Mutating a nanobody against a Dechloromonas hemerythrin domain

The starting design is a 113-residue nanobody that sits with all three CDR loops against a helical face of its target, the hemerythrin HHE cation binding region from Dechloromonas. All structures and binding effects here are computed, not measured.

Target: MNKNLLLGVPNIDHQHRELFRSFQHLLSINSGDESFSEALSRLTIQIHQHFKTEEHYMAGLHMPAAELAEHVLAHTQIIEDLTEIHFETMHGLGVPFEEIIKRVASYVNHHVVEFDLQLKPYIGHRA

Starting nanobody: EVQLVESGGGVVQPGGSLRLSCVASRIRLLRYPMAWYRQTPGNQRDWLATIKIYNRTNYADSVKGRFTVSRDNAKNTVYLQMNSLRPEDTALYYCRDEPLDYWGQGTLVTVSS

Predicted structure:
């Protein structure tokens, strides 16, 4: 994981590393994995659980209510889009699994860059 | 694999406006990052604008204030609204799918009097 993406919150940084490891693992598999649907479901659950951990952590920070609400909305929108991606995969659009994993990884990476790094000013100033 | 088709290019006078479209097929764009570039003969492709997750946008200084990138997910389309066009904006314009680094074929914009 890029060092510039670290927040300095051990459990959140650990979960980010585990997510990126999951993406790399799924991209390195050449064949024989059981089900795209099962793999994508497990990845979505992992991402959802990570967002729950972030939301719990954020609830203890002194951050503006509007900023908190925007971050939580971003989590909701990602989960909505992952659901749509899963649905499209099940309905046979012919999109390679590798492309789907790269797009999901793009969502997580951009979320870390656009939202999670904005938590840095508040870290260490818990309510 | 995703296919991107740009359209809306044409000939316009200085000070004029054009709206370019980039329609995607085979996958829904959702909130994926998408970018616009342009290229003149003999030169590298120049980055112009990016629309990111959650409709956050960035622009090159040369087009800031004149160009606007936007997205319409119902039409699976990204737009580039170009206002106050100048002769130096004459180029072949491309959209790019950032996650997978796919490019469209380009659409030609000519700004001349």
């Amino acid at each position: 994981m890029n060092k510039n993406l670290l927040l300095g919150v051990p459990n959140i940084d650990h979960q980010h590393r585990e997510l990126f490891r999951s993406f790399q693992h799924l991209l390195s598999i050449n064949s024989g994995d059981e089900s795209f649907s099962e793999a994508l479901s497990r990845l979505t659950i992992q991402i959802h659980q990570h967002f729950k951990t972030e939301e719990h952590y954020m609830a203890g920070l002194h951050m503006p209510a509007a900023e908190l609400a925007e971050h939580v909305l971003a989590h909701t929108q990602i989960i909505e889009d992952l659901t749509e991606i899963h649905f499209e995969t099940m309905h046979g659009l012919g999109v390679p699994f590798e492309e789907i994993i790269k797009r999901v990884a793009s969502y997580v990476n951009h979320h870390v860059v656009e939202f999670d790094l904005q938590l840095k000013p508040y870290i260490g100033h818990r309510a | 694999e995703v296919q991107l088709v740009e359209s809306g290019g044409g000939v316009v006078q200085p000070g004029g406006s054009l709206r370019l479209s980039c329609v995607a097929s085979r996958i829904r764009l959702l909130r994926y990052p998408m970018a616009w570039y342009r290229q003149t003969p003999g030169n590298q492709r120049d980055w112009l604008a990016t629309i990111k997750i959650y409709n956050r946008t960035n622009y090159a200084d040369s087009v800031k204030g004149r160009f606007t990138v936007s997205r319409d997910n119902a039409k699976n389309t990204v737009y580039l609204q170009m206002n106050s066009l100048r002769p130096e904006d004459t180029a072949l314009y491309y959209c790019r799918d950032e996650p997978l680094d796919y490019w469209g074929q380009g659409t030609l914009v000519t700004v001349s009097s």

Numbering runs sequentially along each chain rather than by an antibody scheme, and mutations are always in the binder. In CDR1, R28 forms salt bridges with target E84 and E88, and R31 with target D81. In CDR2, I53 and Y54 cover a largely nonpolar patch, while K52 pairs with target E114 and R56 with both E70 and E114. CDR3 lies along target E99, K102, R103 and S106. Each trial is compared with the parent sequence, meaning the best design so far.

With R31Y, the binder is predicted to bind far less readily. R31 pairs with target D81 and hydrogen bonds to the backbone of target Q77. Tyrosine has no positive charge to offer D81, which may explain the loss, though the variant cannot be placed reliably on the target.

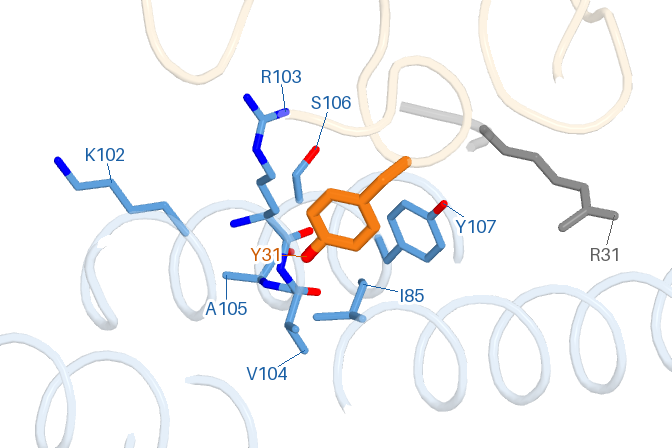
R31Y on the parent's pose near target I85, R103 and Y107, with the old side chain gray, the new one orange and target residues blue. In every panel, a dashed line is a polar contact in that particular model; the text counts only contacts that most of the models share.

Next come R28Y, Y54L and R56S, and predicted affinity worsens sharply. Both arginines give up their charge, and leucine replaces the ring lying against target A74, Q77, I78 and F115. The missing salt bridges are plausible culprits, but no dependable pose confirms that.

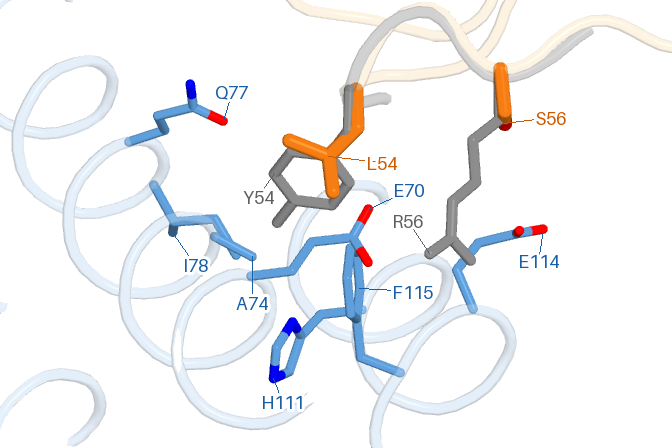
Y54L and R56S on the parent's pose, near target E70, E114 and F115.

The L30H, P33E, Y54G variant is expected to be much looser than the parent sequence. In the parent, L30 rests on target D81 and I85, and P33 on target H110. Making both more polar while deleting the Y54 side chain probably strips away too much packing.

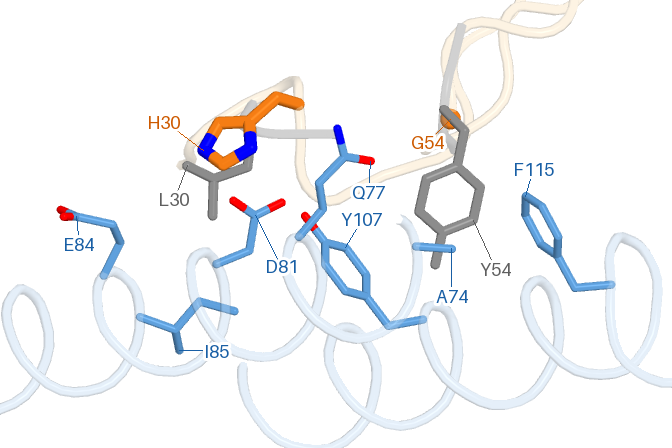
Y54G and L30H on the parent's pose, near target Q77, D81, I85 and F115.

The bottom line on P99T is poorer predicted binding. Proline sits against target S106, whereas threonine hydrogen bonds to it and touches target K102 and R103. Those contacts don't explain a loss. Perhaps proline's rigid backbone helps hold CDR3 in shape.

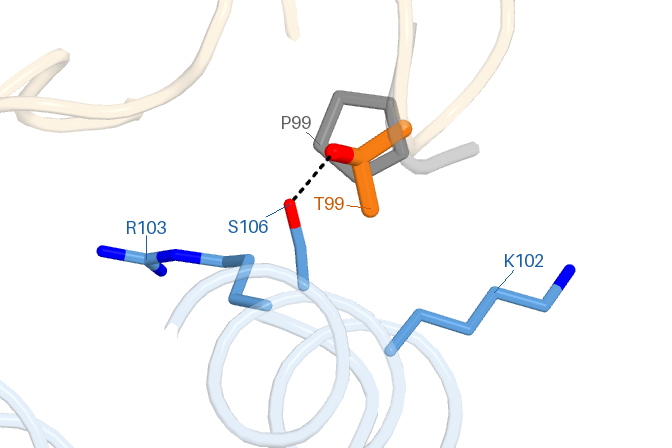
P99T beside target K102, R103 and S106.

With Y102D, the modelled binder engages the target far less readily. The tyrosine leans on target E99 and hydrogen bonds to it. Aspartate would bring a negative charge toward that glutamate, so repulsion is a reasonable guess, although the variant has no clear pose.

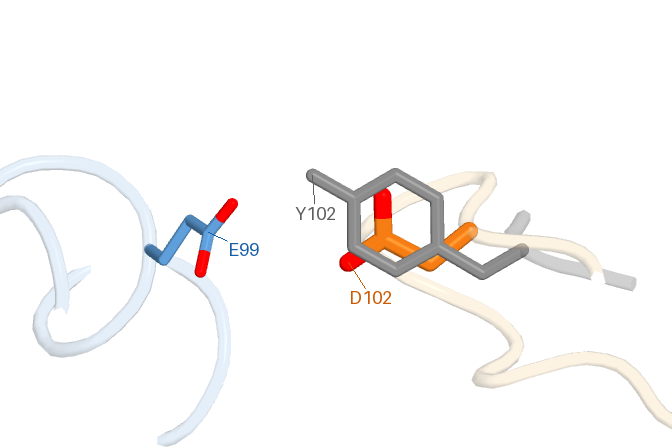
Y102D beside target E99.

For R28I, predicted affinity falls steeply. Isoleucine cannot replace the salt bridges to target E84 and E88, and no convincing bound arrangement emerges. As a single mutation, this is good evidence that the arginine matters, probably for both its reach and its charge.

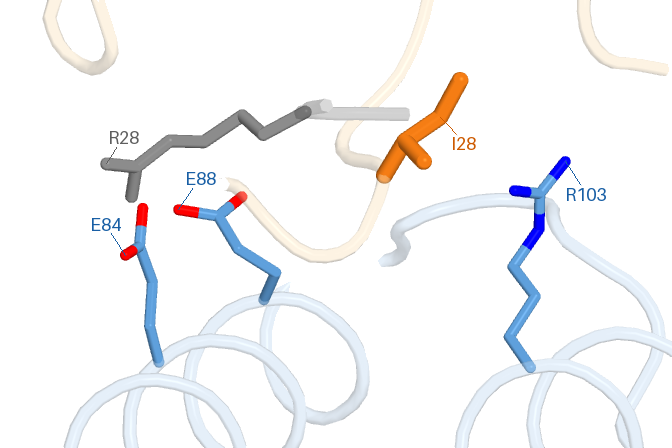
R28I with target E84, E88 and R103.

Y102K is predicted to be about level with the parent sequence, and is not kept. Lysine makes no lasting target contact, and binder Y54 loses touch with target A74. The tyrosine's hydrogen bond therefore looks dispensable, suggesting that Y102D suffers from the charge it adds more than the contact it removes.

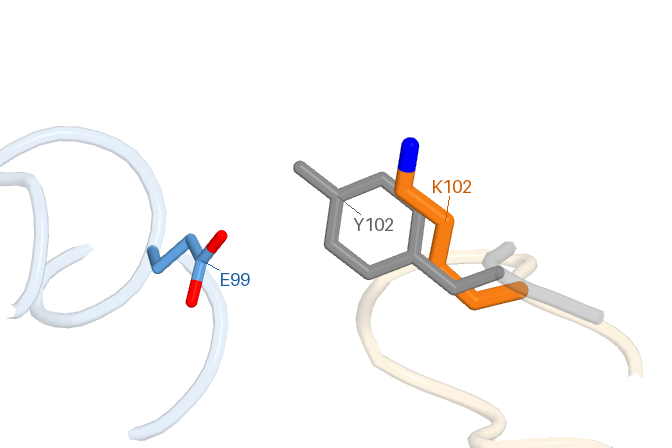
Y102K beside target E99.

Taken together, I53P, Y54F and D97N mean much poorer predicted binding. Proline constrains the backbone where I53 meets target Y107 and H110, phenylalanine drops a hydroxyl, and asparagine cannot keep the salt bridge from D97 to target R103. The variant's placement is uncertain, and the blame cannot be divided.

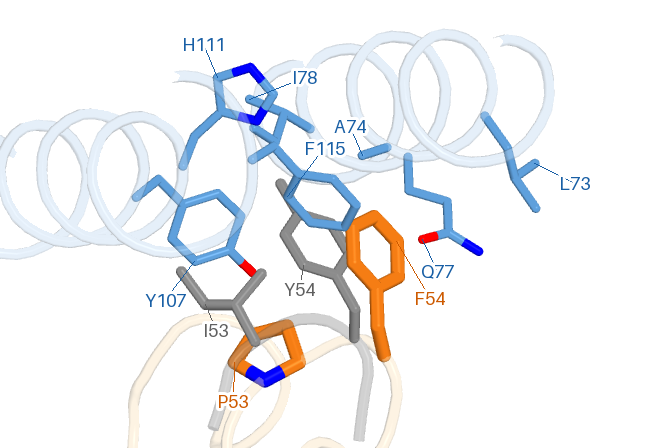
Y54F and I53P on the parent's pose, near target Q77, I78, Y107 and F115.

With I53L, the binder is expected to bind about as before. The side chain trades target Y107 and H110 for I78, and binder Y54 loses its contact with target A74. One hydrophobic contact seems to stand in for another, and the parent sequence keeps isoleucine.

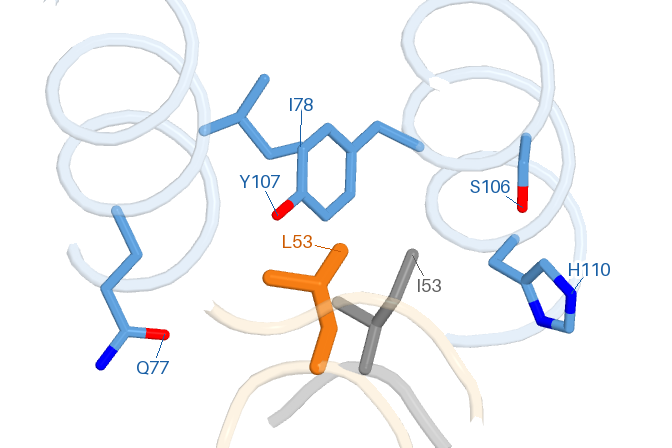
I53L among target I78, Y107 and H110.

For L30R, K52R and Y54G, computed affinity is far worse. K52R preserves the charge facing target E114, but L30R puts a charge where leucine meets target I85, and glycine leaves nothing to cover target F115. Lost hydrophobic packing is a plausible cause, with no trustworthy pose to check it against.

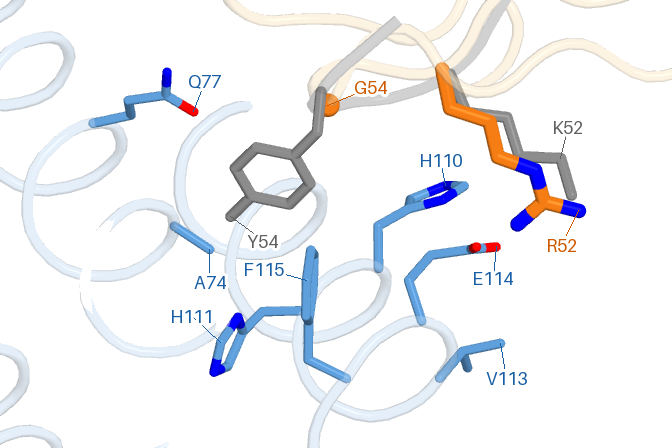
Y54G and K52R on the parent's pose, near target A74, E114 and F115.

Combining P33D with K52R and Y54G gives a binder predicted to be much looser than the parent sequence. L30 is intact this time, but an acid replaces the proline against target H110. Every variant containing Y54G fares badly, which casts suspicion on glycine there, although it is never tested alone.

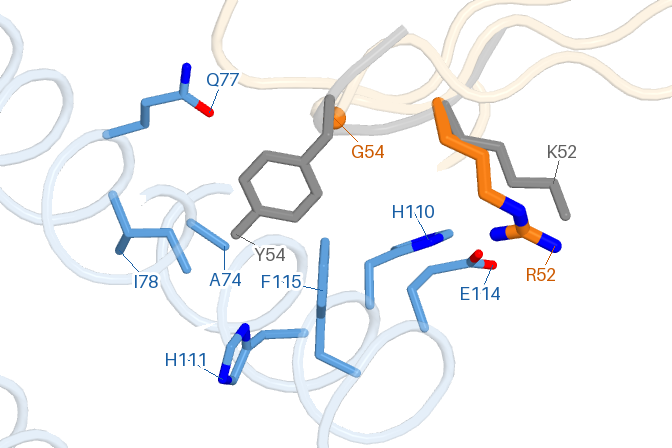
Y54G and K52R on the parent's pose, near target I78, H110 and E114.

The upshot of R31N, Y32S and L100I is improved predicted binding, and this becomes the parent sequence. N31 replaces the salt bridge to target D81 with side-chain and backbone hydrogen bonds, and keeps the backbone bond to target Y107. S32 gives up the tyrosine's packing against target I85, R103 and Y107 but forms its own backbone bond to Y107. I100 still touches target E99 and K102, though no longer R103.

Elsewhere, binder I27 gains contact with target V95, while binder Y54 leaves target A74. Smaller side chains may let the CDR1 backbone settle closer to the helices, but no one mutation can take the credit.

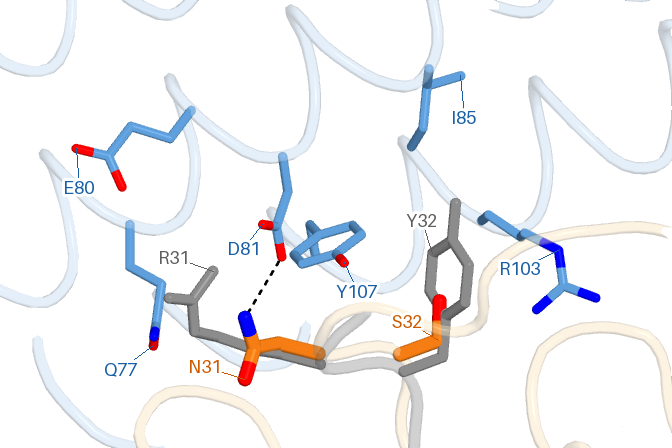
R31N and Y32S with target Q77, D81, I85, R103 and Y107.

With L30R, I53K and D97E added to that parent, the binder is predicted to bind far less readily. L30 lies against target D81, E84 and I85, and I53 now against target I78 and Y107. Burying charges at these spots is probably costly, even with acids nearby. D97E keeps its charge but could disturb the pairing with target R103.

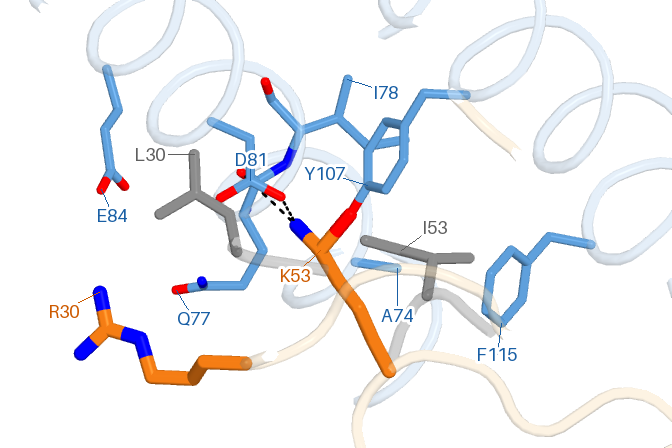
I53K and L30R with target I78, D81, E84 and Y107.

For R28G, L30V and R56V, predicted affinity drops heavily. The arginines that pair with target E84, E88, E70 and E114 are gone, and position 30 has a shorter reach. No reliable pose results, but the loss fits the earlier trials that remove R28.

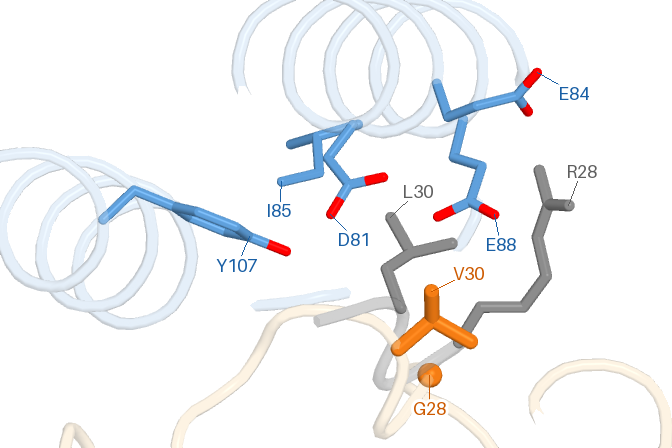
L30V and R28G on the parent's pose, near target D81, E84, I85 and E88.

The S32K, I53S, Y54M variant is expected to be far looser than the parent sequence. Lysine adds bulk and charge where the S32 backbone bonds to target Y107, serine offers little to cover target I78, and flexible methionine replaces the ring against target L73 and F115. Any of these could contribute.

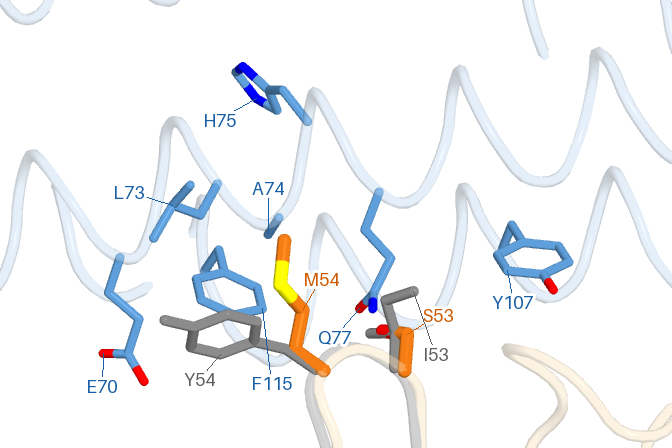
Y54M and I53S on the parent's pose, near target L73, Y107 and F115.

The bottom line on Y54V is improved predicted binding, so it joins the parent sequence. Valine keeps the tyrosine's contacts with target E70, L73 and F115 and its backbone hydrogen bond to Q77, and it reaches A74 too. A compact, branched side chain apparently fits this patch better than a large ring.

The effects spread as well. Binder R56 gains a hydrogen bond to target Q118, and binder Y102 picks up packing and a hydrogen bond with target E99. Meanwhile, binder N31 loses its packing against target Q77 and Y107, and binder K52 its contact with target H110.

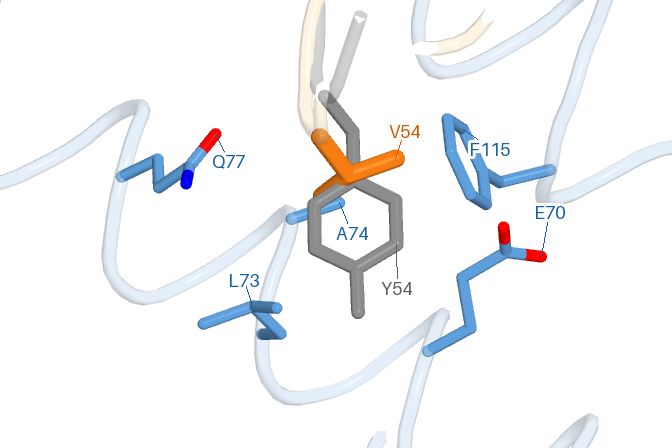
Y54V among target E70, L73, A74, Q77 and F115.

With R56T, the binder is predicted to bind far less readily. R56 bridges target E70 and E114, hydrogen bonds to Q118 and the E114 backbone, and lies against F115. The variant cannot be placed with confidence, and threonine, being short and neutral, presumably cannot sustain that network.

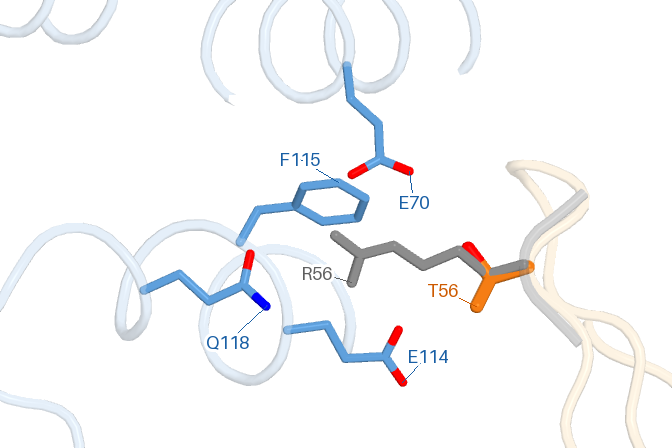
R56T on the parent's pose, near target E70, E114, F115 and Q118.

The best design overall carries R31N, Y32S, Y54V and L100I. It is predicted to bind far better than the start, with moderate confidence in the modelled interface.

Final nanobody: EVQLVESGGGVVQPGGSLRLSCVASRIRLLNSPMAWYRQTPGNQRDWLATIKIVNRTNYADSVKGRFTVSRDNAKNTVYLQMNSLRPEDTALYYCRDEPIDYWGQGTLVTVSS

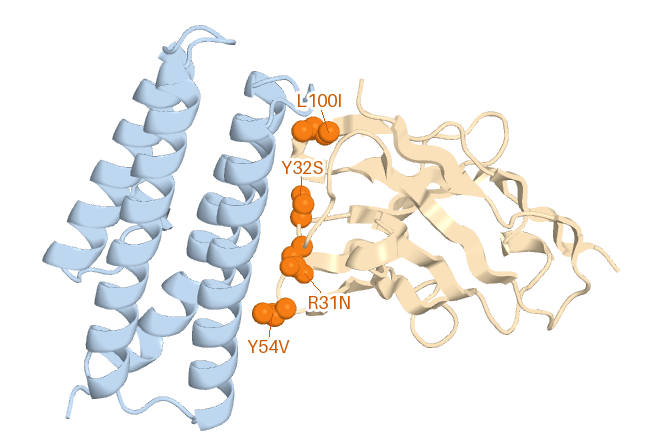
The final complex, with the target pale blue, the binder pale orange and side chains that differ from the start as orange spheres.

For this target, the predictions favor long, positive side chains facing two acidic sites: binder R28 at target E84 and E88, and binder R56 at target E70 and E114, supported by K52. Between them, they favor hydrophobic binder residues, with leucine at 30 against target I85, isoleucine or leucine at 53 near target I78, and valine at 54 against target L73, A74 and F115. Small polar residues at binder 31 and 32 do well as part of a set with I100, making hydrogen bonds to target D81 and Y107. In CDR3, proline is preferred to threonine at 99, while 102 tolerates tyrosine or lysine.

The predictions argue most clearly against losing R28 or R56, or placing tyrosine at binder 31 or aspartate at 102. Charged or polar residues at 30 and 53, acids at 33 and glycine at 54 also look worth avoiding, though that evidence comes only from combined mutations.